Client: My target is a DUF4326 domain-containing protein from Mycobacteroides abscessus, possibly just one domain of it. Its sequence is: MSEPKRIQMTRKEPWRHLHPAAIIVARPTKWGNPCRIGSVIHCSSAGKSWTRRMTAEDAVSYFEIDLRNDLLPFRIADVQAELAGHDLACWCRLEDEHGNRVPCHADVLLEIANQSCAAPNPAVR

The starting binder is a nanobody, numbered sequentially along its chain: QVQLVESGGGLVQAGGSLRLSCAASGRTDSTHTMGWFRQAPGKERESVAAIYPFEDYTHYADSVKGRFTISRDNSKNTVYLQMNSLKPEDTAVYYCAAFTLSSAGRRRVYSYWGQGTQVTVSS

Structure prediction before any mutation:
Amino acid sequence: MSEPKRIQMTRKEPWRHLHPAAIIVARPTKWGNPCRIGSVIHCSSAGKSWTRRMTAEDAVSYFEIDLRNDLLPFRIADVQAELAGHDLACWCRLEDEHGNRVPCHADVLLEIANQSCAAPNPAVR
Amino acid sequence: QVQLVESGGGLVQAGGSLRLSCAASGRTDSTHTMGWFRQAPGKERESVAAIYPFEDYTHYADSVKGRFTISRDNSKNTVYLQMNSLKPEDTAVYYCAAFTLSSAGRRRVYSYWGQGTQVTVSS
Repeated sequence: MSEPKRIQMTRKEPWRHLHPAAIIVARPTKWGNPCRIGSVIHCSSAGKSWTRRMTAEDAVSYFEIDLRNDLLPFRIADVQAELAGHDLACWCRLEDEHGNRVPCHADVLLEIANQSCAAPNPAVR
Repeated sequence: QVQLVESGGGLVQAGGSLRLSCAASGRTDSTHTMGWFRQAPGKERESVAAIYPFEDYTHYADSVKGRFTISRDNSKNTVYLQMNSLKPEDTAVYYCAAFTLSSAGRRRVYSYWGQGTQVTVSS
């Protein structure tokens, strides 16, 4: 019996046929990550300023922080009640051109959904 | 290294309005999600509203939708919560919080909280 996994949605492959019980967690569903990869971040430190682009790792970190601090339109309890045991589908690539895993907020959702009842986030209680 | 100072709380009659301010100071690495939270006596702290740093995306608790508006003035590094049509159940200590990412090599996430400002809505 396979563990729940992340599924990449593509128009080229019949992902829905292969994974009929998968739940879409991409925007515009409520599960979507409001943090967009590639958004311009204006940085400043010690009197210097520069810009950089939001990476996949940044977006996932913001998503986890927001979920654990009740800054999303859903809570950890909703993730556990609705997503446990399901494969989760998103547009994010599984791997980049070099075979490295691409982080996705679906990974956070998978982890939280399939653990025991979550310890409350101190900011949410 | 980020300091948050809330202001604008007070006593107001039901149906009234208040505007809370949250001024951020100190060293910031650029962008942060800002949020307002509240805690009434004997209750758990709950989120009220949030604003994202790189899009004007906002989120509101169902109990305040249509009555409260969160906004940001980046030139003043200040976030506001306009509270209209206040109800006695809005009575709470309101906290500002900021969640930021380090721009340095290894990613780090920091959370910062203000001291809170009391809002009391009399019937």

Where does it sit?

Consultant: Against a target helix and the neighbouring strands and loops. Every structure and binding verdict here comes from computation, not experiment.

Client: The binder's Val109, in CDR3, rests against target Ile65. Assume V109I is introduced. Is binding predicted to drop?

Consultant: No, it's predicted to stay level. Isoleucine touches the same residue, so its extra carbon apparently adds little.

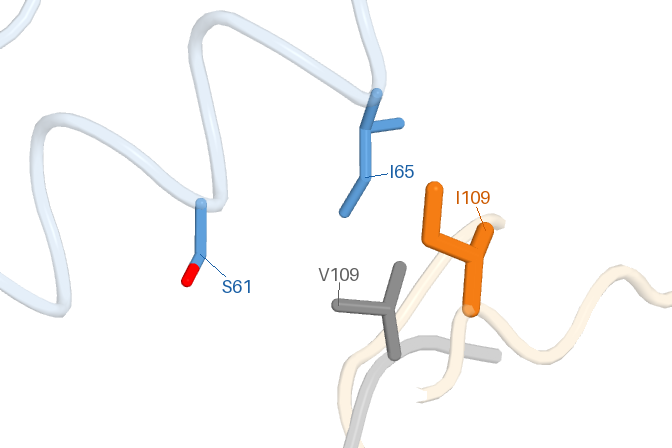
V109I near target Ser61 and Ile65, with the old side chain gray, the new one orange and target residues blue. These views use one predicted model apiece and draw its polar contacts as dashes; a bond that most other predictions lack is treated as absent in the text.

Client: Thr31, in CDR1, touches target Ile41. True or false: T31D makes a weaker predicted binder.

Consultant: False; predicted binding barely shifts. Aspartate forms a salt bridge with target Arg52, and its backbone hydrogen-bonds to Tyr62, but losing the Ile41 contact may offset that.

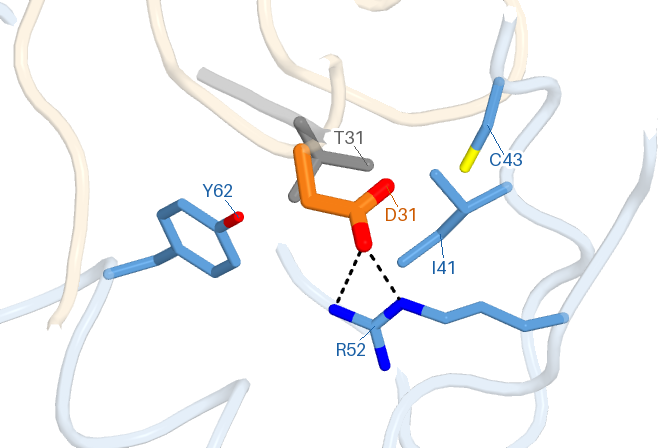
T31D near target Ile41, Arg52 and Tyr62, with the old binder laid onto the new pose.

Client: Phe54, in CDR2, lies against target Ser39 and Met54. True or false: F54Y would outperform the parent sequence in predicted binding.

Consultant: False, the two would tie. Tyrosine meets target His42 instead, while binder Glu55 picks up Ser39. Either aromatic ring seems acceptable.

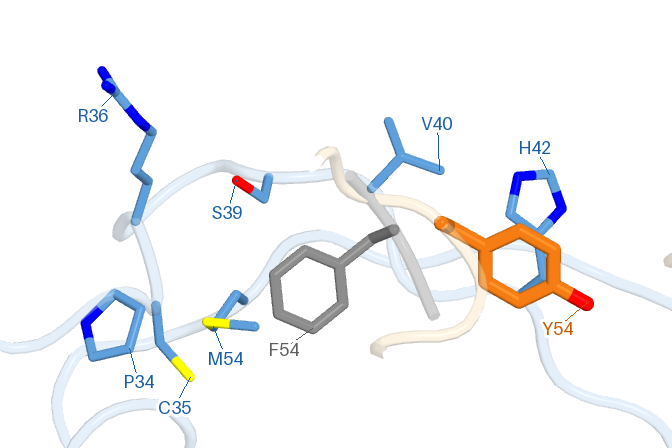
F54Y near target Ser39, His42 and Met54.

Client: Tyr52, in CDR2, contacts target Pro34, Cys35 and Asp66, hydrogen-bonding to the last. With Y52A, is binding predicted to drop?

Consultant: Yes, it's predicted to drop. The mutant has no reliable placement, so its contacts are unknown. Presumably alanine is too small to replace the ring and its hydroxyl.

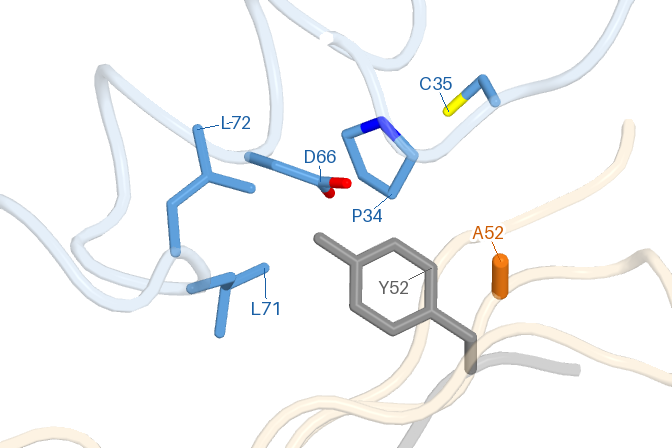
Y52A near target Pro34, Cys35 and Asp66.

Client: True or false: Y52D, replacing that same ring beside target Asp66, weakens predicted binding.

Consultant: True, it's predicted to become much weaker, again without a trustworthy pose. Aspartate also removes the ring, and its negative charge probably repels Asp66.

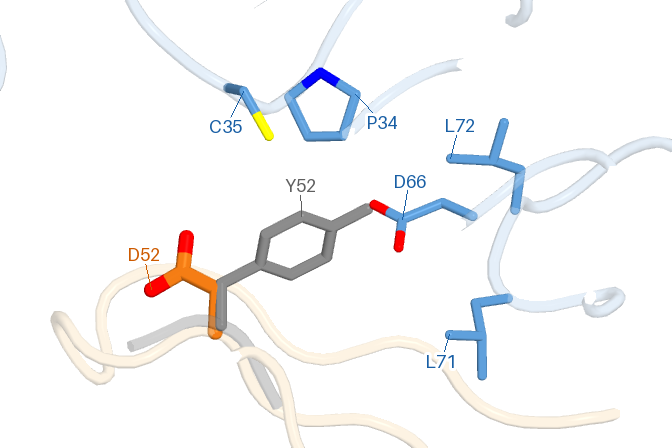
Y52D near target Pro34, Cys35 and Asp66, with the mutant laid onto the earlier pose.

Client: Thr33, in CDR1, touches target Leu71. True or false: T33I is predicted to outperform the parent sequence.

Consultant: True, by a wide margin, and it becomes the parent sequence. The binder shifts, setting Ile33 against Tyr62 and Ile65 on the target helix. Binder Ser30 and Pro53 gain backbone hydrogen bonds with target Ser44 and His42, while Tyr52 leaves target Pro34 and His59 leaves target Leu72. A fully nonpolar side chain likely suits this hydrophobic patch, though the repositioning may contribute too.

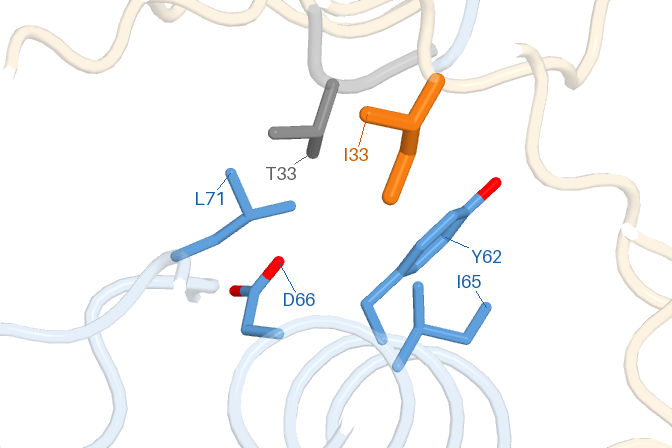
T33I near target Tyr62, Ile65 and Leu71.

Client: Tyr57, in CDR2, leans on target Pro34. Assume Y57R is added. Is binding predicted to drop?

Consultant: No, it's predicted to rise, and the parent sequence now carries T33I/Y57R. Arginine keeps the Pro34 contact and forms a salt bridge with target Asp66, the likely source of the gain. Binder Arg107 and Trp113 also reach target Val60 and Ala123, and Thr31's backbone bonds to Tyr62.

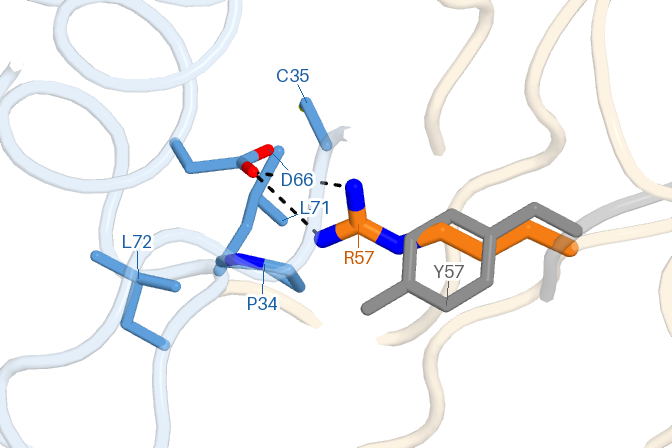
Y57R near target Pro34 and Asp66.

Client: Thr31 now has just that backbone hydrogen bond to target Tyr62. True or false: T31D weakens predicted binding in this setting.

Consultant: False; it hardly moves. Aspartate keeps that bond, adds another to Tyr62, touches target Ile41 and pairs with Arg52, while binder Arg107 loses target Val60. The cost of stripping water from a charge may cancel the new bonds.

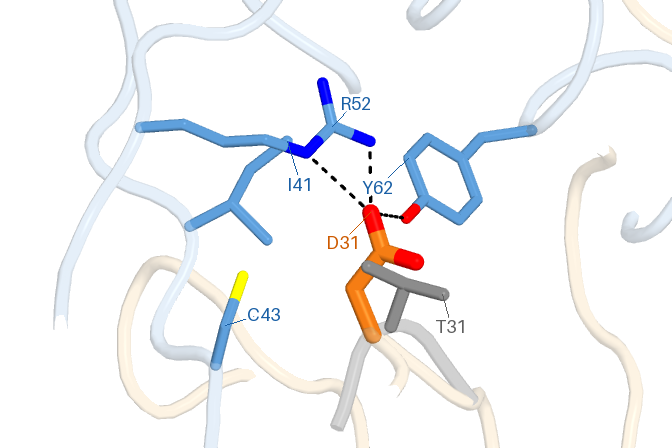
T31D in the later parent sequence, near target Ile41, Arg52 and Tyr62.

Client: Leu101, in CDR3, covers target Asp58, Ser61 and Tyr62. True or false: L101I would beat the parent sequence in the predictions.

Consultant: False, they would tie. Isoleucine covers the same residues, though binder Trp113 slips off target Ala123. The branching pattern seems to matter little.

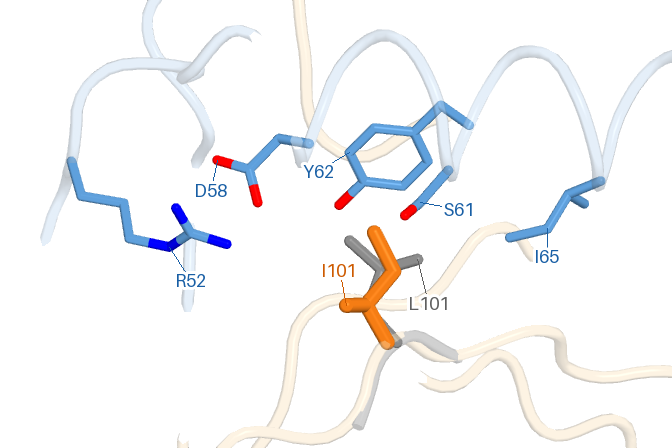
L101I near target Asp58, Ser61 and Tyr62.

Client: Phe54 now nestles among target Cys35, Ile41, Met54 and Tyr62. Assume F54E is introduced. Is binding predicted to drop?

Consultant: Yes, it's predicted to fall. Glutamate retains only Ile41 and Met54, and binder Glu55 trades its hydrogen bond with target Ser39 for one with His42. These largely nonpolar surroundings probably suit a ring better than a charge.

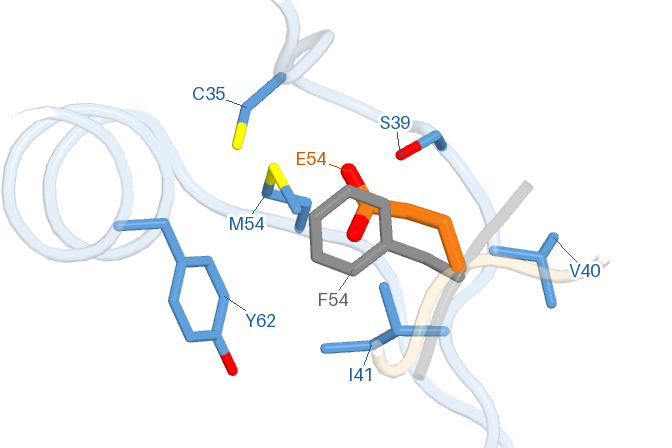
F54E near target Cys35, Ile41, Met54 and Tyr62.

Client: Arg107, in CDR3, touches target Val60 and Ser61. True or false: R107F makes a weaker predicted binder.

Consultant: False; predicted binding is about the same. Phenylalanine touches target Glu57 instead, and binder Trp113 loses its packing against target Ala123. Arginine's charge appears dispensable here.

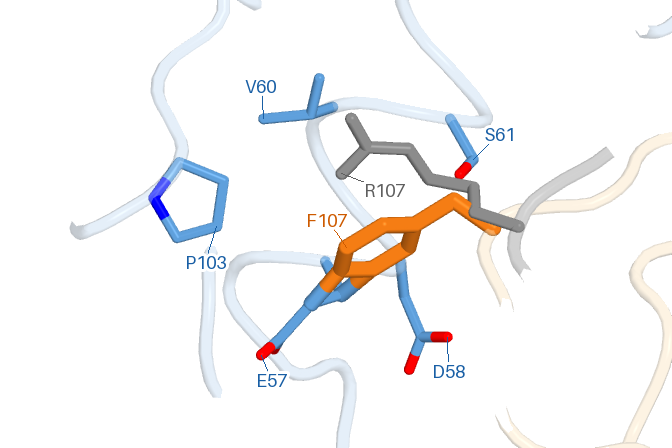
R107F near target Glu57, Val60 and Ser61.

Client: Ser30, in CDR1, hydrogen-bonds to the backbone of target His42 and Ser44. True or false: S30N is predicted to outperform the parent sequence.

Consultant: False, they come out even. Asparagine only grazes Ser44, and the binder's packing against target Val60 and Ala123 also lapses. The contacts don't explain why those losses cost so little.

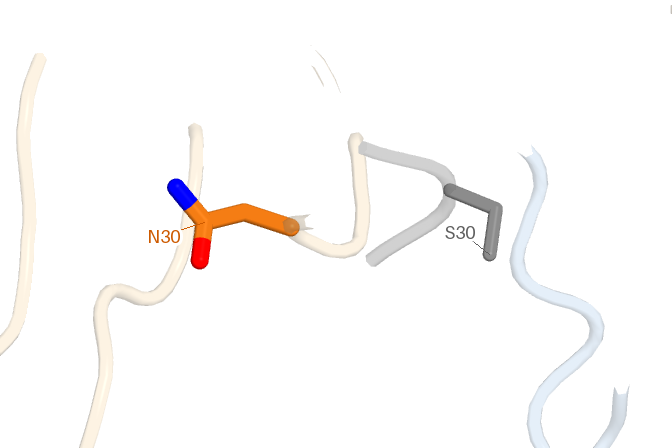
S30N, with the old binder laid onto the new pose and no target residue close enough to draw.

Client: Back to Arg107, against target Val60 and Ser61. With R107Y, is binding predicted to drop?

Consultant: No, it's predicted to hold steady. Tyrosine makes no consistent target contact, and binder Trp113 again comes off Ala123. Together with the phenylalanine mutant, this suggests position 107 contributes little.

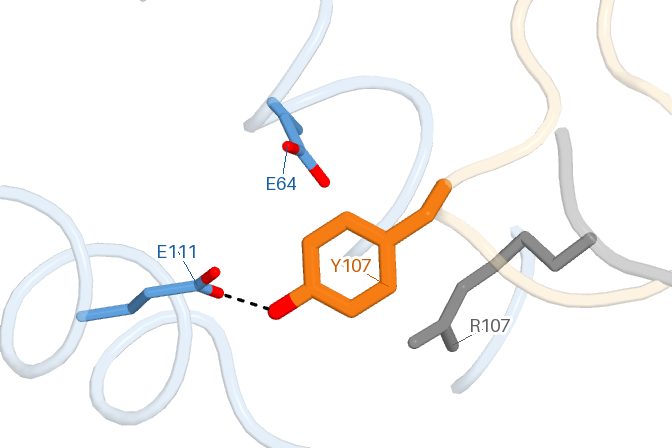
R107Y near target Glu64 and Glu111, with the old binder laid onto the new pose.

Client: Asp29, in CDR1, just brushes target Ser44. True or false: D29Y weakens predicted binding.

Consultant: False; it scarcely changes. Tyrosine likewise only skims Ser44, so this position probably lies too far out to matter much.

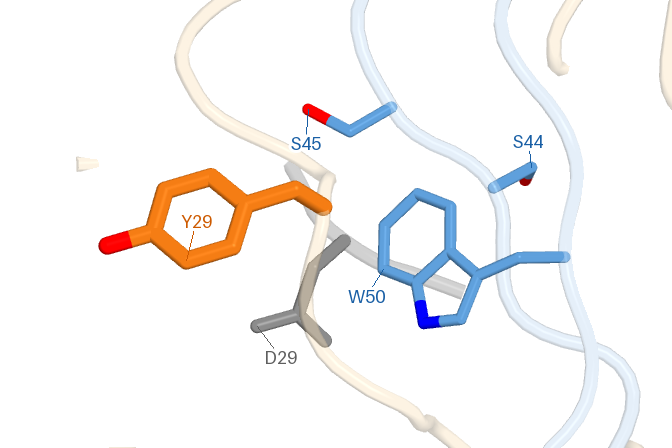
D29Y near target Ser44, Ser45 and Trp50.

Client: Ile33 sits against target Tyr62 and Ile65. True or false: I33N would outperform the parent sequence in predicted binding.

Consultant: False, it would fall far behind. Asparagine keeps only Ile65, and the binder shifts. Its Tyr52 and Pro53 move onto target Tyr62, while Leu101 loses target Asp58 and Tyr62. Like the original threonine, asparagine is polar, and probably a poor match for this patch.

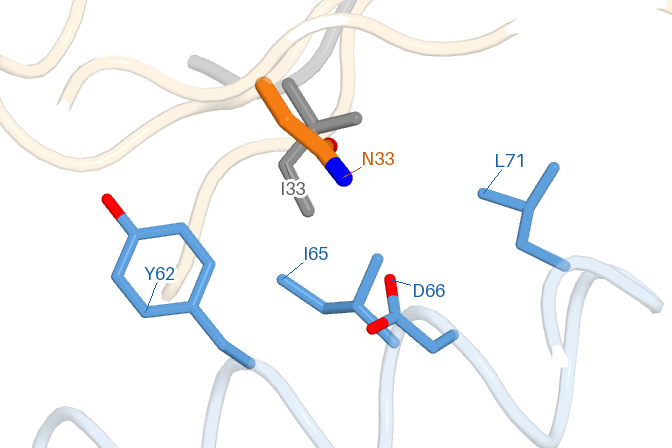
I33N near target Tyr62 and Ile65.

Client: Which design comes out best overall?

Consultant: T33I/Y57R, which has a confidently modelled interface and is predicted to bind far better than the starting nanobody: QVQLVESGGGLVQAGGSLRLSCAASGRTDSTHIMGWFRQAPGKERESVAAIYPFEDRTHYADSVKGRFTISRDNSKNTVYLQMNSLKPEDTAVYYCAAFTLSSAGRRRVYSYWGQGTQVTVSS

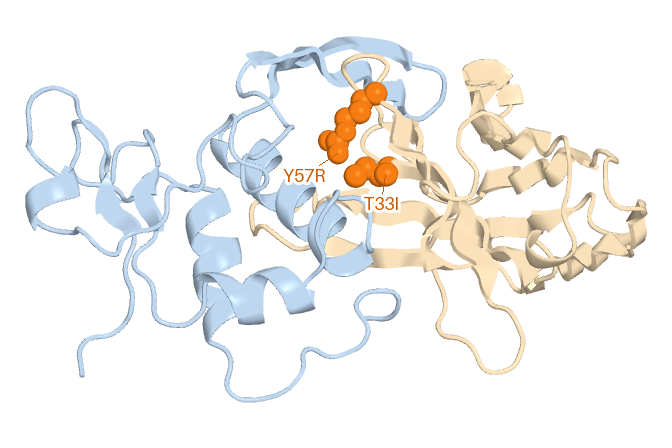
The final complex, with the target pale blue, the binder pale orange and the side chains that differ from the start as orange spheres.

Client: So what does this target want from a binder?

Consultant: The predictions favor nonpolar cover for the target helix at Tyr62 and Ile65, above all from isoleucine at binder position 33. Nearby, leucine or isoleucine serves at 101, and valine or isoleucine at 109. They also favor two partners for target Asp66: Tyr52 with its hydrogen bond and Arg57 with its salt bridge. Position 54 does best with an aromatic ring, which in the final design lies against target Cys35, Ile41, Met54 and Tyr62.

Avoid polar side chains at 33, small or acidic ones at 52, and a negative charge at 54. The replacements at 29, 30, 31 and 107 leave predicted binding about level, even when they add a salt bridge.